User: What chemical problem does a minibinder face on this CHRD domain-containing protein from Gluconobacter?

Target: MRSGLLLTALAVGFATTALPASAETIHLFGAFKTEHGATSPIKGSASAMLDTTKDTLSYRYEDNGLSGPVTAAHLHGPAEGGQDAGVIAPIQGPYTTHQKGTLHLTADQVKDVQAGKTYINLHTEKYPDGEARAQLTTELTGHKHHGTD

Starting binder: SEYEEARRALEALPDPADRVRAFRRFLRENAGRLGELLEIIENQYAYYERALAAGDLEEAEEYAEWLAEPALGFLGAETDRVRRERERRGERRR

Folding the sequences together gives this model.
Amino acid sequence: MRSGLLLTALAVGFATTALPASAETIHLFGAFKTEHGATSPIKGSASAMLDTTKDTLSYRYEDNGLSGPVTAAHLHGPAEGGQDAGVIAPIQGPYTTHQKGTLHLTADQVKDVQAGKTYINLHTEKYPDGEARAQLTTELTGHKHHGTD
Amino acid sequence: SEYEEARRALEALPDPADRVRAFRRFLRENAGRLGELLEIIENQYAYYERALAAGDLEEAEEYAEWLAEPALGFLGAETDRVRRERERRGERRR
């Protein structure tokens, strides 16, 4: 009985460290609700895509049941739902019952969007300070609710 | 996961309107936790249906395409989140 064969395993030394430093597209949604004492039968909603590499917010919204034509629209933040905040950016007209566009944000404003602290609001002649808003949040996408982890 | 299965089912459908209809079915099956999102998507889908009823096929296609992209994005993001959560809990440790 003689000689085992020694097999030398060559260690291949490359593990790929695979934490990608890639862009994240974050999807946000919100339903329009009345603001500033309006009682109009508002229907409509917004959806948006935040690109954290380009610092852009691409949005689309539909509205129905306002007291009259939209005279101005803005993205606002930072605020929780039901609180007012300053203008982040105007939404350009002309306004229709559906609207789309892309806004360029600062890094701090991107953080405000990610935190769900921004909203789109719609102004009318009857409500020059705003008639309806859609708070943009990821909470409608199955993430945890407020007050949990 | 259910999100991964839903994502694959949508990806297999070439027509954006069919993808949105499948996404709405997924949301209805999960309305206990996704009911607010379901309400938003149903409202937006109604605009697609109104465009079809008006004979505005370009507008209807635009609505369907716009809705299908975030539907796939949502399912993809949730698939990745669930996978990362399982990895953190040690089901596939590094």

Expert: It must fit helices against a face built mostly of strands, where greasy, polar and charged side chains lie close together. Helices 2 and 3 of the binder have to cover the greasy ones while offering partners to polar groups that lose their water. Every structure and outcome here is a model's prediction, with no laboratory measurement behind it.

User: How does the first trial, I40V/E62D, fare?

Expert: The calculation favors it, making it the current lead. In helix 2, V40 keeps the packing on target F29 and adds S45. In helix 3, the shorter D62 retains the salt bridge to target K100 and also pairs with R60. Either edit could be responsible.

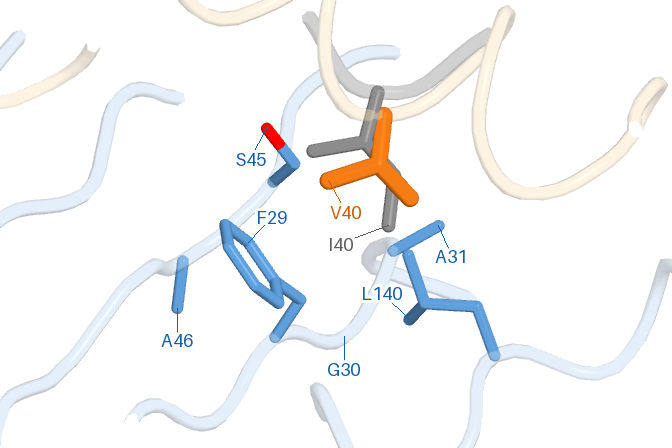
I40V near target F29 and S45, with the old side chain gray, the new one orange and target residues blue. Only one of the repeated predictions is pictured each time, with dashes for its possible hydrogen bonds; the text follows the consensus of the predictions, so the two can differ.

User: What about D62E/E78D?

Expert: The pair is strongly disfavored by the calculation. No reliable pose emerges, so the new contacts are unknown. Binder D62 had paired with target R60 and K100, while E78, in helix 3, had no stable partner. The starting binder docks with glutamate at 62, so that edit alone is a doubtful explanation.

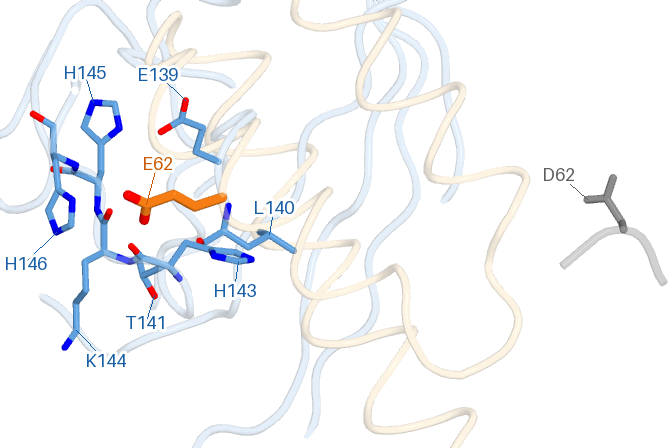
The D62E variant laid onto the earlier pose, with target L140, T141 and nearby residues drawn.

User: And V40I/N43D?

Expert: This is predicted to boost binding and becomes the current lead. The restored I40 covers target F29, G30, A31 and S45. Also in helix 2, D43 stays against target G44, as asparagine did, and adds hydrogen bonds to the backbone and side chain of S45, good partners for a carboxylate. The binder shifts, and its R50 pairs with target E62. The edits' shares cannot be separated.

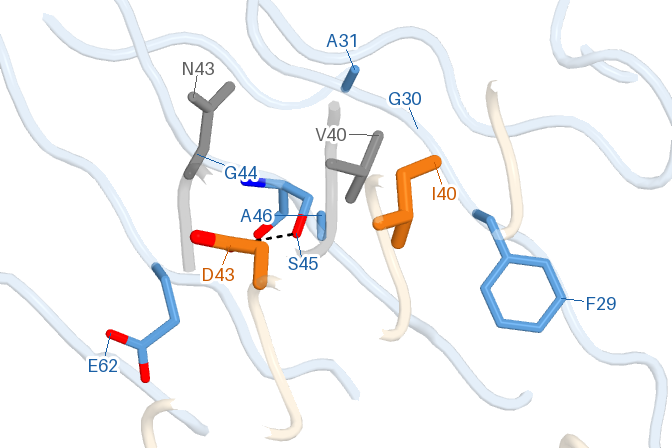
V40I/N43D with target F29, G30, A31, G44 and S45.

User: What does W66E/R94Q do?

Expert: Predicted binding diminishes sharply. W66, in helix 3, hydrogen-bonds to target S47 and lies across A48, M49, S58, Y59 and R60. Glutamate keeps M49 and forms a salt bridge with R60, but covers much less. Binder position 94, in a loop, has no lasting contact either way, so the missing ring is the likelier cause.

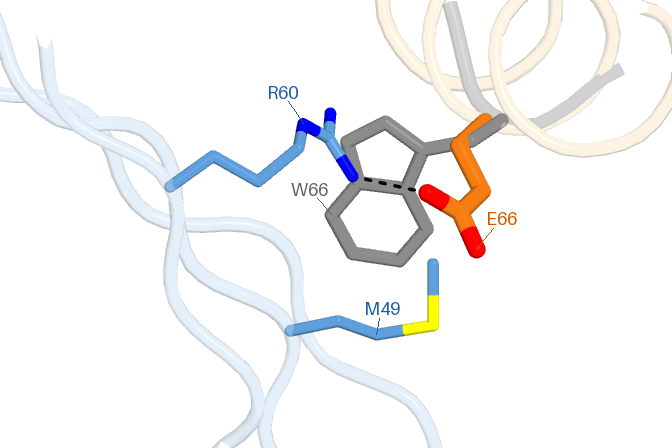
W66E with target M49 and R60, the old binder laid onto the new pose.

User: How about F74Y/R81K?

Expert: The calculation heavily disfavors these helix 3 edits. Binder residue 74 moves from target L140 to F29, and K81 finds target E139, where arginine had no regular partner. Meanwhile the binder shifts, and its R50 loses target E62. The new contacts apparently fail to compensate.

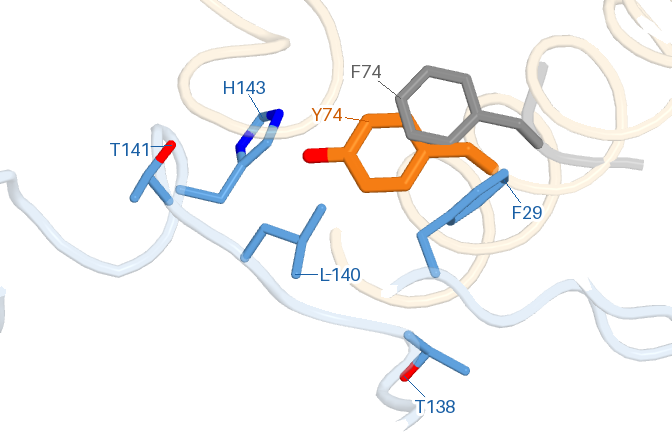
F74Y with target F29, L140 and T141.

User: What happens with R50L alone?

Expert: It is predicted to diminish binding. Leucine at this helix 2 position cannot replace arginine's salt bridge to target E62 and holds no contact of its own, which suggests the charge pair is useful.

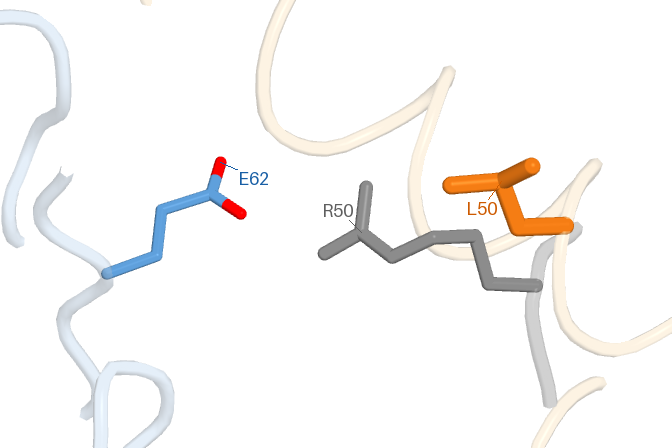
R50L with target E62.

User: And Y3N/L34S?

Expert: A large drop in binding is predicted. Binder position 3, in helix 1, makes no sustained contact before or after. In helix 2, L34 grazes target L140, and serine only brushes T141. The shifted pose brings binder D43 near target E62, a possible repulsion, but these contacts explain little.

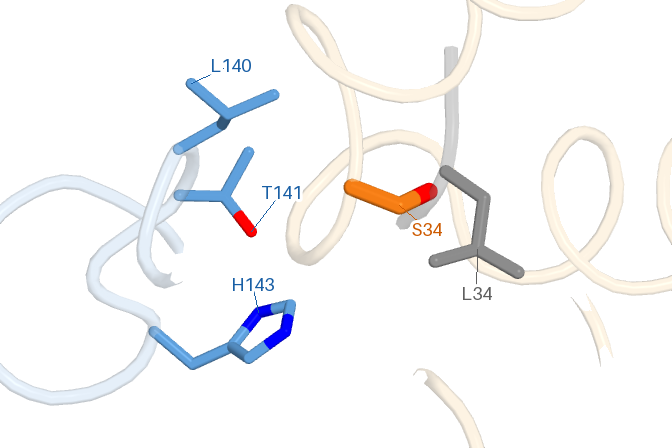
L34S with target L140, T141 and H143.

User: What about W66L?

Expert: It is strongly disfavored by the calculation, which finds no dependable pose. Leucine is greasy, but lacks tryptophan's breadth and its hydrogen bond to target S47. This lone edit suggests that hydrophobicity is not enough here.

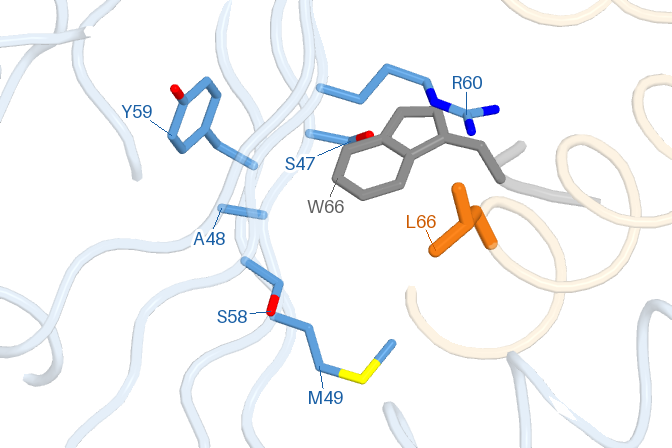
W66L with target S47, A48, M49, S58, Y59 and R60.

User: How does I40Q/W66E come out?

Expert: Binding is predicted to diminish greatly. Binder Q40 retains target S45 but gives up F29, G30 and A31. E66 touches target M49, pairs with R60 and makes a backbone hydrogen bond to H27, yet loses most of the ring's coverage. Both edits remove nonpolar surface, so both may contribute.

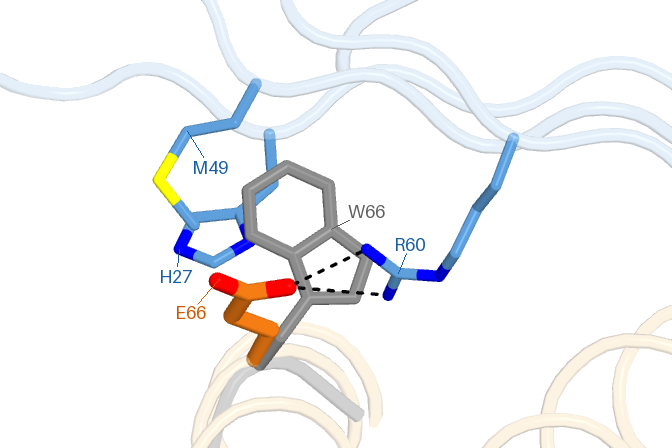
W66E with target H27, M49 and R60, the old binder laid onto the new pose.

User: And Y3L by itself?

Expert: The calculation disfavors it. The pose moves, but neither side chain has a steady hold on the target, so contacts do not explain the result.

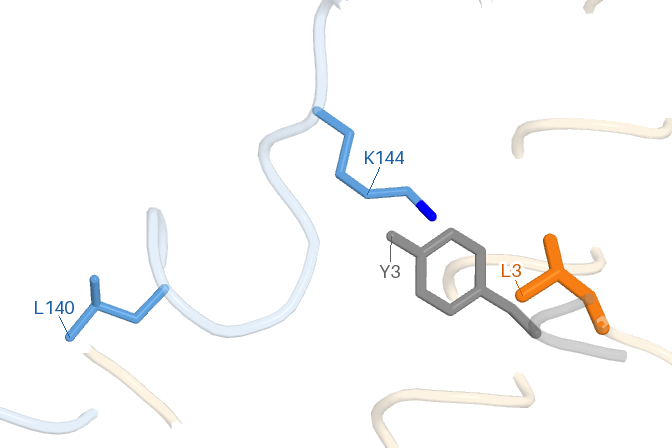
Y3L with target L140 and K144.

User: What of Y3H?

Expert: This is predicted to diminish binding too, again with a shifted pose and no persistent contact. Tyrosine may support the binder's own fold in a way that neither leucine nor histidine does.

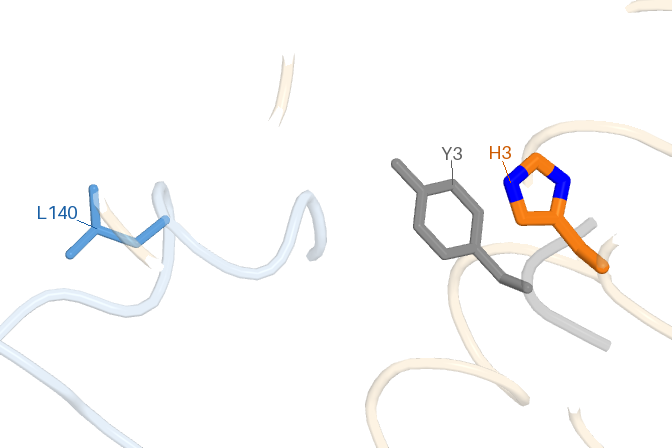
Y3H with target L140.

User: How does L37I/Y47F fare?

Expert: The calculation strongly disfavors it, and no trustworthy pose results. In helix 2, L37 had rested on target F29, and Y47 on target E62 and H98. Branching nearer the backbone or losing the hydroxyl could matter, but this trial cannot say which.

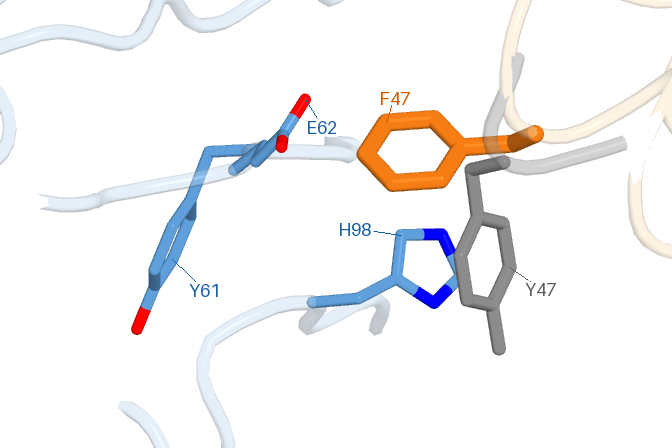
Y47F with target Y61, E62 and H98.

User: What about I41T/Q44K?

Expert: Predicted binding falls steeply. In helix 2, threonine loses I41's faint touch on target F29. Lysine replaces Q44's hydrogen bonds to target S47 and the S45 backbone with packing on S47 and a salt bridge to target E62. Binder D43 also lets go of G44 and S45, so the charge pair seems a poor trade for this network.

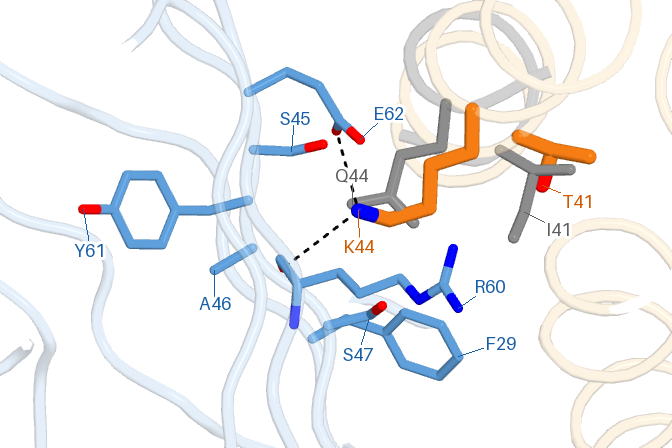
I41T/Q44K with target F29, S45, S47 and E62.

User: And L37Y?

Expert: It is heavily disfavored by the calculation. Tyrosine keeps leucine's contact with target F29 and adds H27, but the binder moves and its D43 leaves target G44. The bulkier ring may push helix 2 out of place.

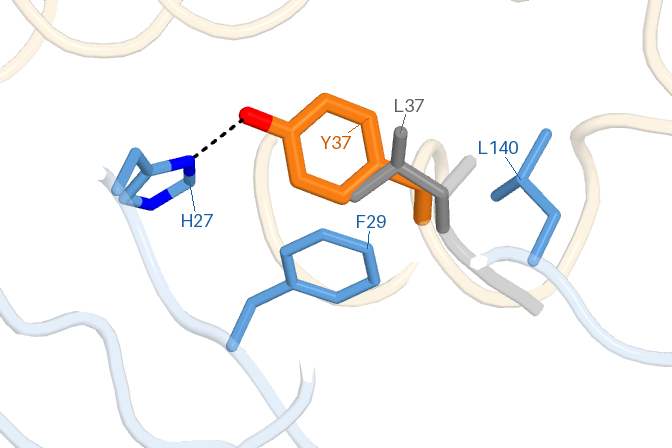
L37Y with target H27, F29 and L140.

User: What does P70Q do?

Expert: It is predicted to boost binding greatly, and it becomes the current lead. Proline, in helix 3, simply rested on target H27 and F29. Glutamine keeps those, reaches S47 and M49, and hydrogen-bonds to H27 and the backbone of A48. Binder F74 also settles on F29. The amide seems well matched to this partly polar patch, and removing proline may also relax the helix.

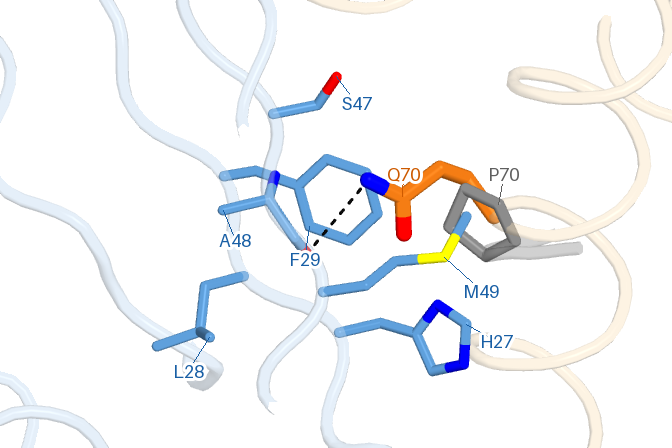
P70Q with target H27, F29, S47, A48 and M49.

User: How about R33N/I41S?

Expert: The calculation disfavors this pair. In helix 2, R33's backbone hydrogen bond to target G142 gives way to glancing contacts with T141, G142 and H146, and S41 loses isoleucine's light touch on F29. Binder E36 leaves target L140, and D43 loses its bond to the S45 backbone, suggesting a less well seated helix.

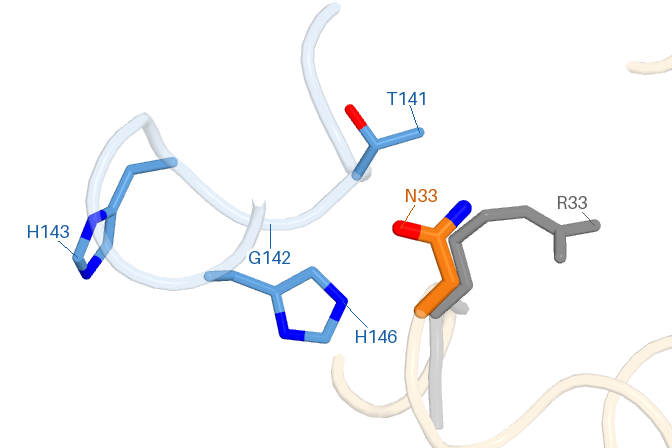
R33N with target T141, G142 and H146.

User: And I40L/W66D?

Expert: Binding is predicted to diminish sharply, with no credible pose. The edits reshape the side chain on target F29 and replace the broad ring over M49 and R60 with a small acid. That fits the earlier replacements of binder W66, leaving the effect of I40L unknown.

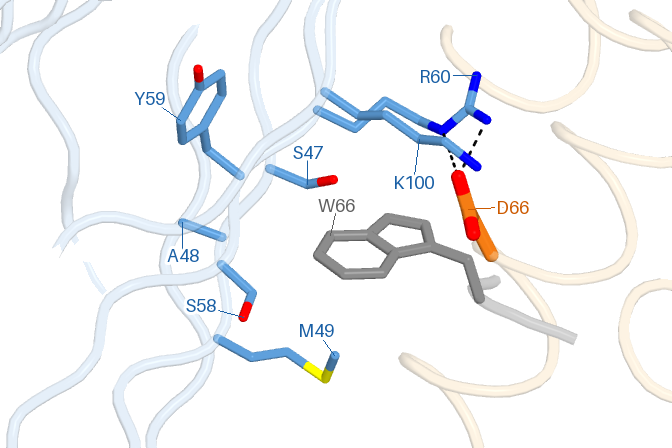
W66D with target S47, M49, Y59, R60 and K100.

User: Which design is best overall?

Expert: The lead from the P70Q trial, which carries N43D/E62D/P70Q relative to the start. It is strongly favored over the starting binder, and its interface is predicted with confidence.

Final binder: SEYEEARRALEALPDPADRVRAFRRFLRENAGRLGELLEIIEDQYAYYERALAAGDLEEAEDYAEWLAEQALGFLGAETDRVRRERERRGERRR

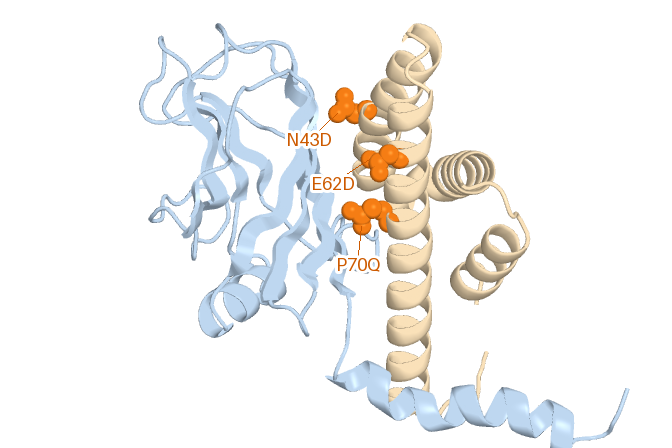
The whole final complex, with the target pale blue, the binder pale orange and side chains that differ from the start as orange spheres.

User: What does this target want from a binder?

Expert: In helix 3, the predictions favor tryptophan at 66, spanning the target's strands around M49 and R60, and glutamine at 70, hydrogen-bonding to target H27 and the A48 backbone. Around target F29 they favor nonpolar side chains: the binder's L37, I40 and F74, though valine at 40 also appears in a favored design.

They also favor polar partners for the target's serines, with binder D43 at S45 and Q44 at S45 and S47. Complementary charges complete the site: binder R50 faces target E62, and binder D62 faces target R60 and K100. Support for D43, Q44, D62, I40 and F74 is less direct, since each was only edited alongside another position.

The predictions argue against smaller or acidic residues at 66, tyrosine at 37, leucine at 50, and replacing binder Y3 despite its lack of steady contact. They also caution against giving up close packing or hydrogen bonds for a new salt bridge.